# Designing a minibinder against cysteine dioxygenase

The target is cysteine dioxygenase from Actinomycetes: MPSQPRTPRLTRLVEEVRAALRARPEASAGEAGWEVAAALAPHLGRADLLTPAQQEAERGGYKQHVLHVEADGSFSVVALVWLASQRTPVHDHVCWCVIGIHEGAEEETVYRLSGSPEQRHLLAVDTTTSGVGAVAALAPPGDIHDVRSTAAGRTVSIHVYGADIGRLGTSIRRVYDLPVRQAEDPAAGGRPVPRR

The starting binder has 80 residues: MLIAYVRENPDFNFVKIKGIGPTQKQLKKLFEVDEGFEVSGSQAWLESKEDADKFVKKMKEKGFKKVKKEKDKTTYVLED

Backbone model:
């Protein structure tokens, strides 16, 4: 198990995330994400955040570098490194997540489950792009999305997860393999289907 | 700076807010009122048109300004 030294900036980021979470121990998952997003934002795009090894890519899919796991498992800090056009499946999460763009650019599409049980599909709700410095939070329920790198070169995103990623290996709860439909014409009229 | 993307149509009402820089404390104030909102971090599902209208009103009161509208999608920005 290789261990890499944390940069001084990464150490400060971890301490600030810890402080934010400890200041609000009864915060909901969504509220925790807001406080952590505020802690993450100043460090995005700063050249002294990550070592070269923590930014290495992988050809077969995006690469996960676990940068920190809090001793009590309450949060983890991860760098995801993407080559051009690498993407996630459509998925949702076991915990709150904060995502910030450190290098490059990403496109995110948010989805909602819809349709009758016999015609269950994913409704594409909104697509947005993010460049360096952008930060957002997600928390279940209602967090179905996919992400694609849109930079010509490498993309690096920093993720803070409200779980022990060292133990779990992933923040993904479910991967969705369903037909996708666009939100559309007023003639359609259907209601969103609750998750599950 | 905060950027809010608001979608309003017969199938759903949805908002996602992304931050650039240190202004995240205002997210907290926007999402604390939880009536008719299904909050998912810095995004929310808004159960009714009335809930969406309330959310947009709160955004405008906080200083968000409309910068773009395309069909059912409206983009707002809060500087500083």
């Amino acid at each position: 198990m290789p261990s890499q030294p944390r940069t001084p900036r990464l150490t400060r980021l971890v301490e600030e995330v810890r402080a934010a979470l400890r200041a609000r121990p009864e915060a909901s998952a969504g509220e925790a994400g807001w406080e952590v997003a505020a802690a993450l934002a100043p460090h995005l795009g700063r050249a002294d955040l990550l070592t070269p090894a923590q930014q290495e890519a992988e050809r077969g899919g995006y690469k996960q570098h676990v940068l920190h796991v809090e001793a009590d498992g309450s949060f983890s800090v991860v760098a995801l490194v993407w080559l051009a056009s690498q993407r996630t499946p459509v998925h949702d999460h076991v915990c709150w997540c904060v995502i910030g763009i450190h290098e490059g650019a990403e496109e995110e599409t948010v989805y909602r489950l819809s349709g009758s049980p016999e015609q269950r599909h994913l409704l594409a709700v909104d697509t947005t792009t993010s460049g360096v410095g952008a930060v957002a939070a997600l928390a279940p329920p209602g967090d179905i999305h996919d992400v694609r790198s849109t930079a010509a070169g490498r993309t690096v995103s920093i993720h803070v997860y409200g779980a022990d990623i060292g133990r779990l290996g992933t923040s993904i709860r479910r991967v969705y393999d369903l037909p996708v439909r666009q939100a559309e014409d007023p003639a359609a009229g259907g209601r969103p289907v609750p998750r599950r | 700076m905060l950027i809010a993307y608001v979608r309003e149509n017969p199938d759903f009402n949805f908002v996602k807010i992304k931050g650039i820089g240190p202004t995240q404390k205002q997210l907290k104030k926007l999402f604390e009122v939880d009536e008719g909102f299904e909050v998912s971090g810095s995004q929310a599902w808004l159960e009714s048109k009335e809930d969406a209208d309330k959310f947009v009103k709160k955004m405008k009161e906080k200083g968000f300004k409309k910068v773009k509208k395309e069909k059912d999608k409206t983009t707002y920005v809060l500087e500083d």

The target site spans a helix bearing W34, strands that include V110, V125 and A134 to L138, and nearby loops. All structures and outcomes here are computed, not measured. Each candidate is compared with the parent sequence, the best design so far. Substitutions always refer to the binder.

## 1. K62Y

Problem: What does K62Y do in the binder's second helix?

Solution: It is predicted to be harmless, and the parent stays. Neither lysine nor tyrosine makes steady contact with the target.

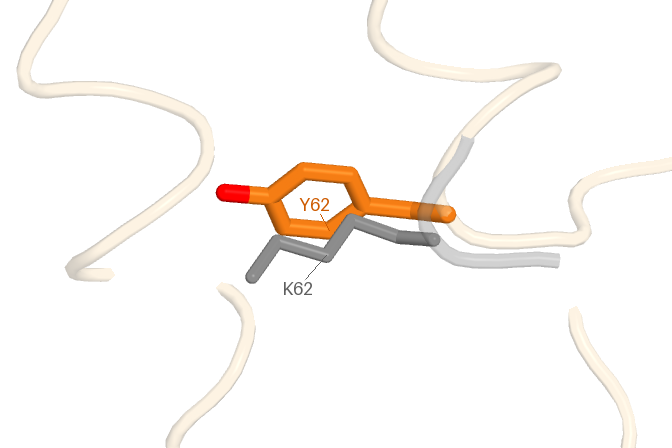
K62Y, with no target residue near enough to draw; close-ups show old side chains gray, new ones orange and target residues blue. Throughout, dashed lines are the polar contacts of just the one model drawn; a bond that most other predictions lack is treated as absent in the text.

## 2. D11E and F12S

Problem: What follows from D11E and F12S, where a loop enters strand 2?

Solution: The predicted effect is positive, and both are carried forward. D11 rested against target L123. The longer E11 forms a salt bridge with target R181 and a hydrogen bond to the backbone of E184, despite that residue's like charge. S12 gives up phenylalanine's contacts with target L123 and A183 and only grazes V125. Binder L2, I17 and L30 also settle against target W34. Neither substitution can be credited alone.

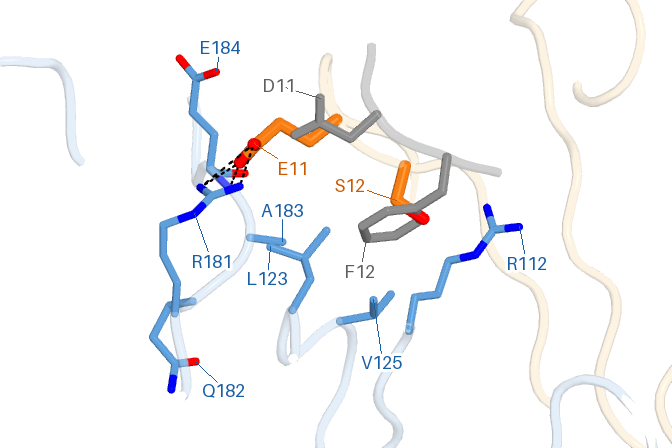
D11E and F12S near target L123, V125, R181 and E184.

## 3. L2Q and E11V

Problem: How does a candidate with L2Q in strand 1 and E11V fare?

Solution: It underperforms badly in silico. Polar Q2 loses leucine's contact with target W34. V11 touches target A183 and A188 but cannot pair with R181. Either loss could contribute.

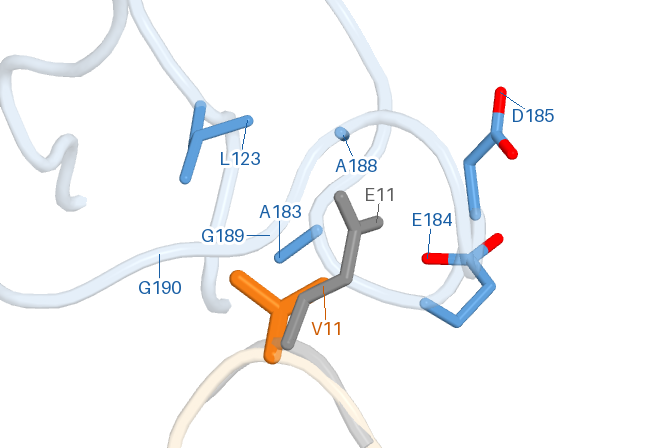
E11V near target A183, E184 and A188.

## 4. G19E

Problem: What happens with G19E in strand 2?

Solution: The predicted effect is strongly negative. The backbone hydrogen bond to target V135 survives, and the new side chain leans on that residue, but binder L2 leaves target W34 and binder Q24 leaves A38. A side chain here may crowd the interface.

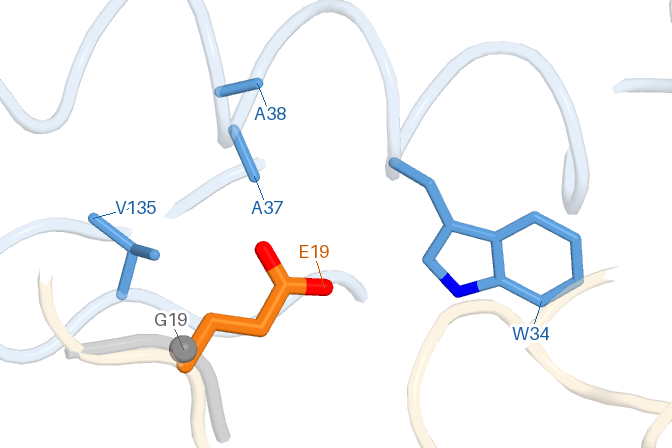
G19E near target W34, A38 and V135.

## 5. R7K and G19M

Problem: What comes of pairing R7K in strand 1 with G19M?

Solution: The pair is predicted to be very harmful. K7 still touches target D126 but lacks arginine's salt bridge. M19 keeps the backbone bond and presses against target W34 and V135, while binder L2, S42 and Q43 lose packing contacts. Crowding is again plausible, though R7K may share the blame.

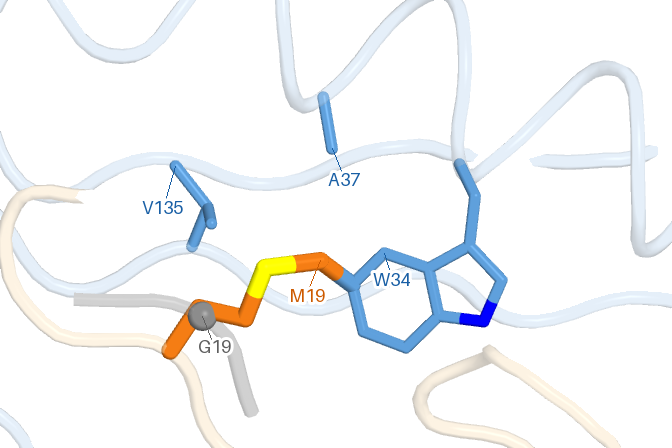
G19M near target W34, A37 and V135.

## 6. K16L and K73G

Problem: How do K16L in strand 2 and K73G in strand 5 perform together?

Solution: This candidate underperforms by a wide margin in silico. L16 trades a salt bridge with target E108 for contact with D126. G73 loses a salt bridge to target D126 and a hydrogen bond to the T127 backbone. Removing two positive charges beside acidic residues probably hurts, in unknown shares.

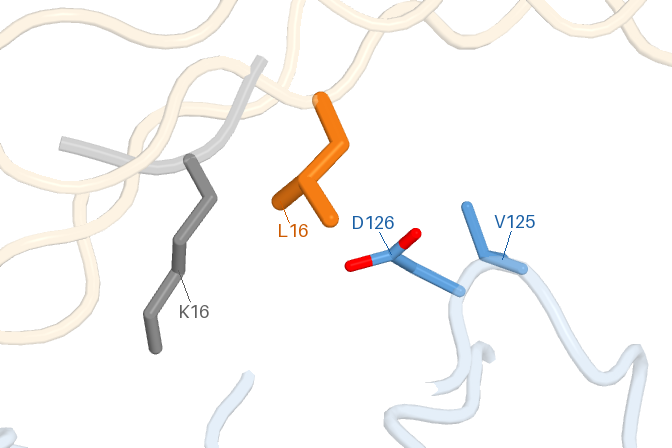
K16L near target V125 and D126, with the old binder laid onto the new pose.

## 7. E11Q and F31Y

Problem: What is the effect of E11Q with F31Y in helix 1?

Solution: The combination is predicted to be harmless, and the parent stays. Q11 loses the salt bridge to target R181 but hydrogen-bonds to the A183 backbone. Y31 keeps the ring against target E31 and W34 and adds hydrogen bonds to E35 and the E31 backbone. Either the bridge is dispensable or the gains offset its loss.

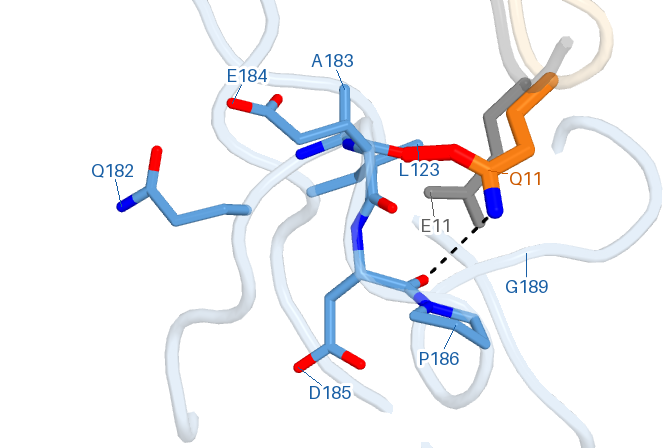
E11Q near target A183 and E184.

## 8. I20T

Problem: What does I20T do in strand 2?

Solution: Its predicted effect is negative. Isoleucine sat against target A134, whereas the smaller, more polar threonine only brushes G133 and A134. Binder L2, I17 and L30 also leave target W34, suggesting that I20 helps seat the binder.

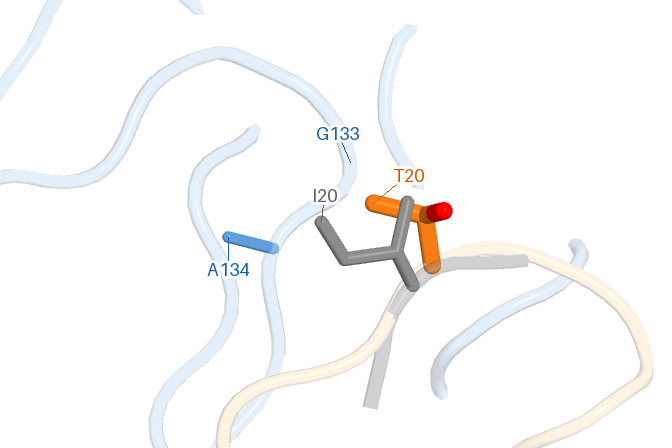
I20T near target G133 and A134.

## 9. Y5F and E47D

Problem: How do Y5F in strand 1 and E47D in a loop fare?

Solution: They are predicted to be very harmful, and the candidate cannot be placed on the target with confidence. In the parent, Y5 lies against target T128 and E47 forms a salt bridge with R112. Losing a hydroxyl or shortening the acid might matter, but there are no reliable new contacts to explain the result.

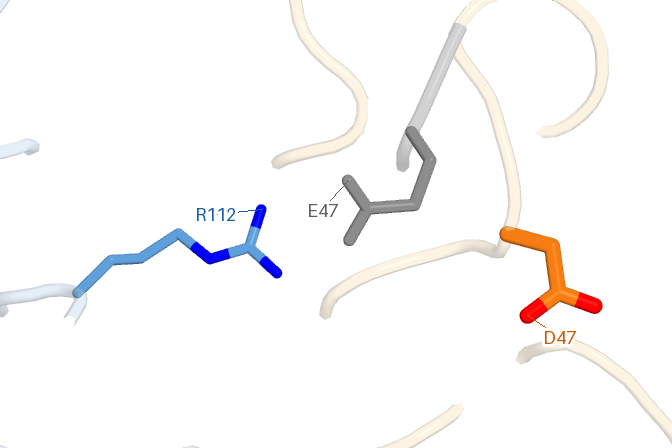
E47D near target R112, with the variant laid onto the parent's pose.

## 10. F14L and S40M

Problem: What results from F14L in strand 2 and S40M in a loop?

Solution: The predicted effect is neutral, so neither is kept. L14 loses contact with target D126 but still covers V110 and V125, which may be enough. M40 exchanges a hydrogen bond to the target P141 backbone for contact with A139.

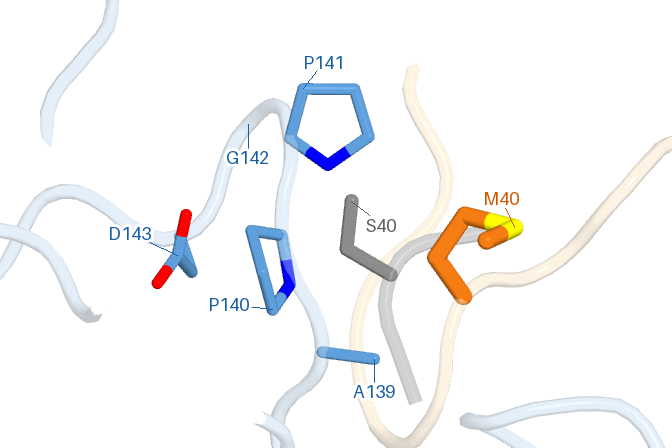
S40M near target A139 to D143.

## 11. K18I

Problem: What happens with K18I in strand 2?

Solution: It outperforms the parent in silico and is carried forward. Lysine hydrogen-bonded to target S130 and the T129 backbone. Isoleucine instead nestles against A134, and binder P22 gains contact with target A38 and V135. A nonpolar, beta-branched residue, which favors strands, seems to suit this spot better than a flexible charged one.

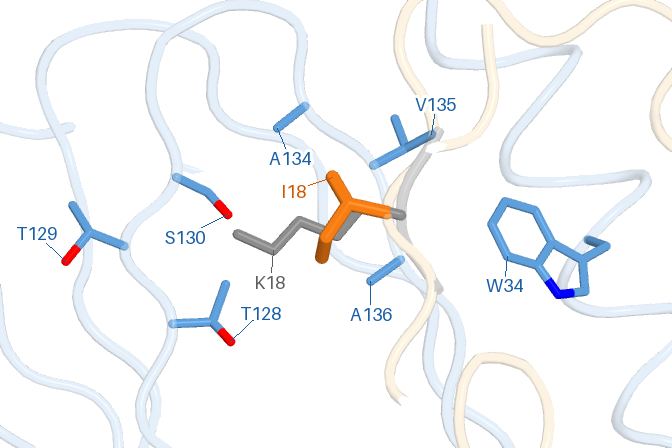
K18I near target T129, S130 and A134.

## 12. G19Y

Problem: How does the new parent respond to G19Y?

Solution: The substitution is predicted to be harmful. Y19 retains the backbone bond, rests on target V135 and hydrogen-bonds to W34. However, binder L2 and I17 lose W34, and I20 loses A134. The ring appears to displace more useful contacts than it adds.

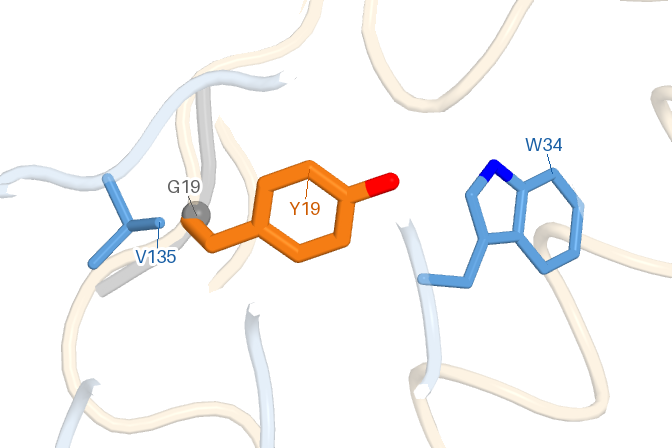
G19Y near target W34 and V135.

## 13. I18V

Problem: What does trimming strand 2 with I18V do?

Solution: It performs about level with the parent in silico, and I18 stays. Valine is also beta-branched and still reaches target A134, so the extra carbon seems unnecessary.

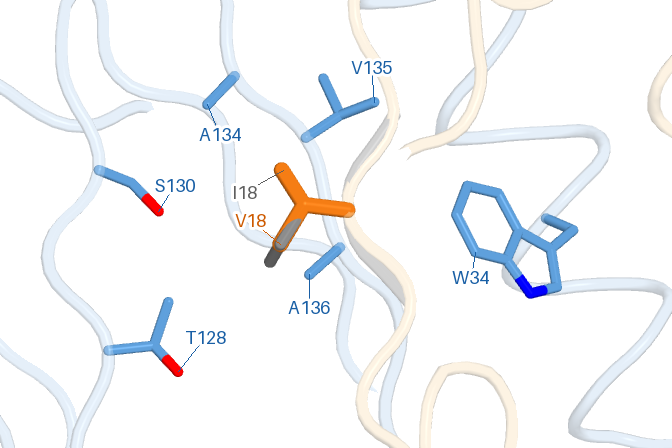
I18V near target S130, A134 and A136.

## 14. P10R

Problem: What follows from P10R, in the loop before strand 2?

Solution: It is predicted to be harmless and is not kept. Contact with target P186 gives way to a salt bridge with E184, apparently an even trade.

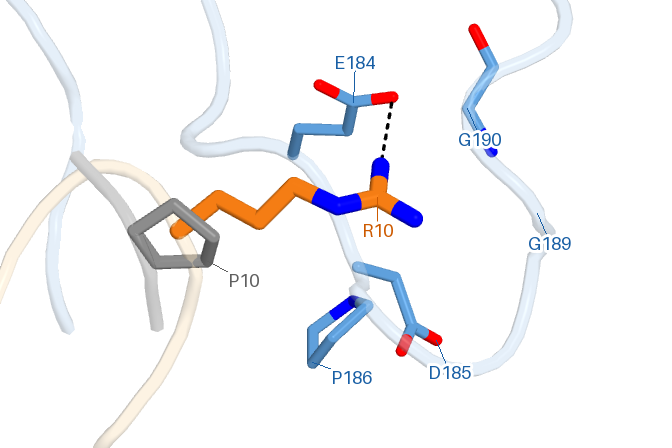
P10R near target E184 and P186.

## 15. I20S and W45E

Problem: How does I20S fare alongside W45E in strand 3?

Solution: The predicted effect is heavily negative. S20 loses target A134 and only skims G133. W45 covered target V110, R112 and V125 and hydrogen-bonded to the G142 backbone; glutamate keeps only R112, now with a salt bridge. Lost nonpolar packing is the likely cost, but I20T was already unfavorable alone, so the share due to W45E is unknown.

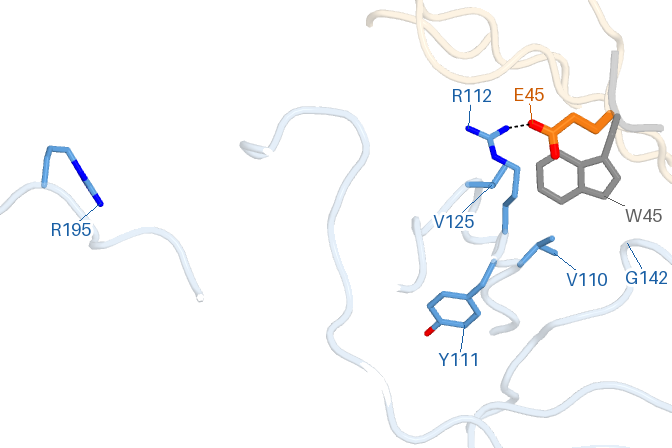
W45E near target V110, R112, V125 and G142.

## 16. L30N

Problem: What does L30N do in helix 1?

Solution: Its predicted effect is neutral, and the parent stays. Asparagine hardly reaches target W34, which leucine lay against. Other binder residues around that ring may suffice.

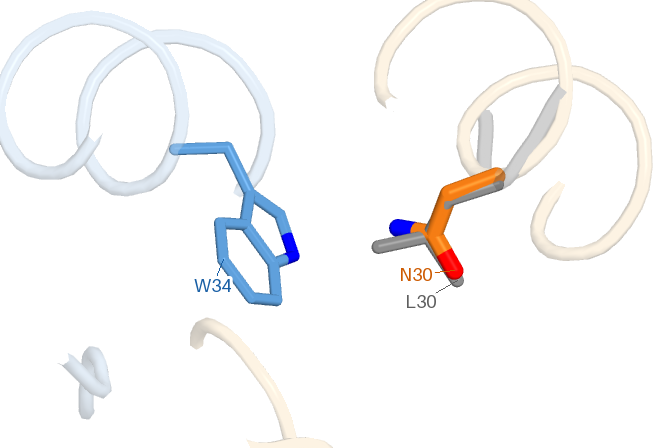
L30N beside target W34.

## 17. I18L and G19Q

Problem: What comes of the adjacent substitutions I18L and G19Q?

Solution: The candidate underperforms severely in silico. L18 loses the contact with target A134 and only grazes nearby residues. Q19 keeps the backbone bond and meets target W34, while binder P22 leaves A38 and V135. Crowding at 19 fits the earlier candidates, so leucine cannot be judged separately.

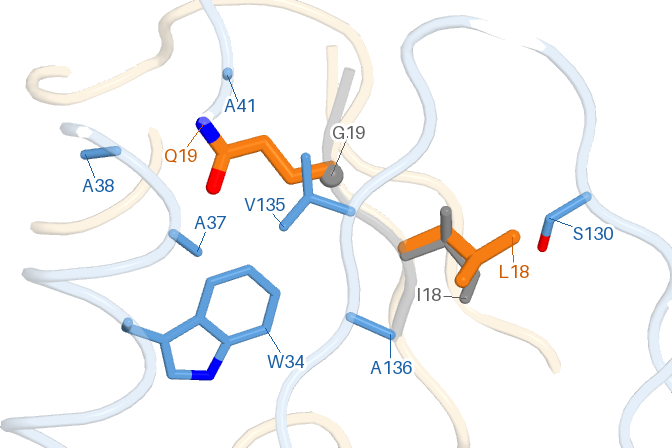
I18L and G19Q near target W34, S130, V135 and A136.

## The resulting design

The best design is candidate 11, carrying D11E, F12S and K18I: MLIAYVRENPESNFVKIIGIGPTQKQLKKLFEVDEGFEVSGSQAWLESKEDADKFVKKMKEKGFKKVKKEKDKTTYVLED

It far outperforms the starting binder in silico, with a confidently predicted interface.

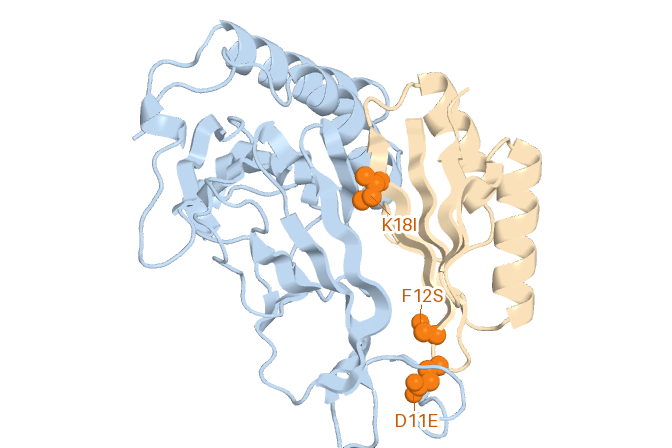
The final complex, target pale blue and binder pale orange, with side chains that differ from the start as orange spheres.

## What this target wants

The predictions favor a binder strand lying close along target A134 and V135. The clearest evidence supports isoleucine or valine at binder position 18, glycine at 19 and isoleucine at 20. Nonpolar binder residues, including L2, I17, L27 and F31, surround target W34, although position 30 tolerates asparagine.

Other preferences are less certain because they come from paired substitutions. The models favor keeping binder W45 and a hydrophobic residue at 14 over target V110 and V125, with R7 and K16 facing target D126 and E108. They also favor E11 with S12, and retaining Y5, E47 and K73.

The predictions argue against adding a side chain at 19, placing small polar residues at 20, or removing both lysines at 16 and 73. A new salt bridge or hydrogen bond does not by itself improve predicted binding, particularly when nonpolar packing is lost.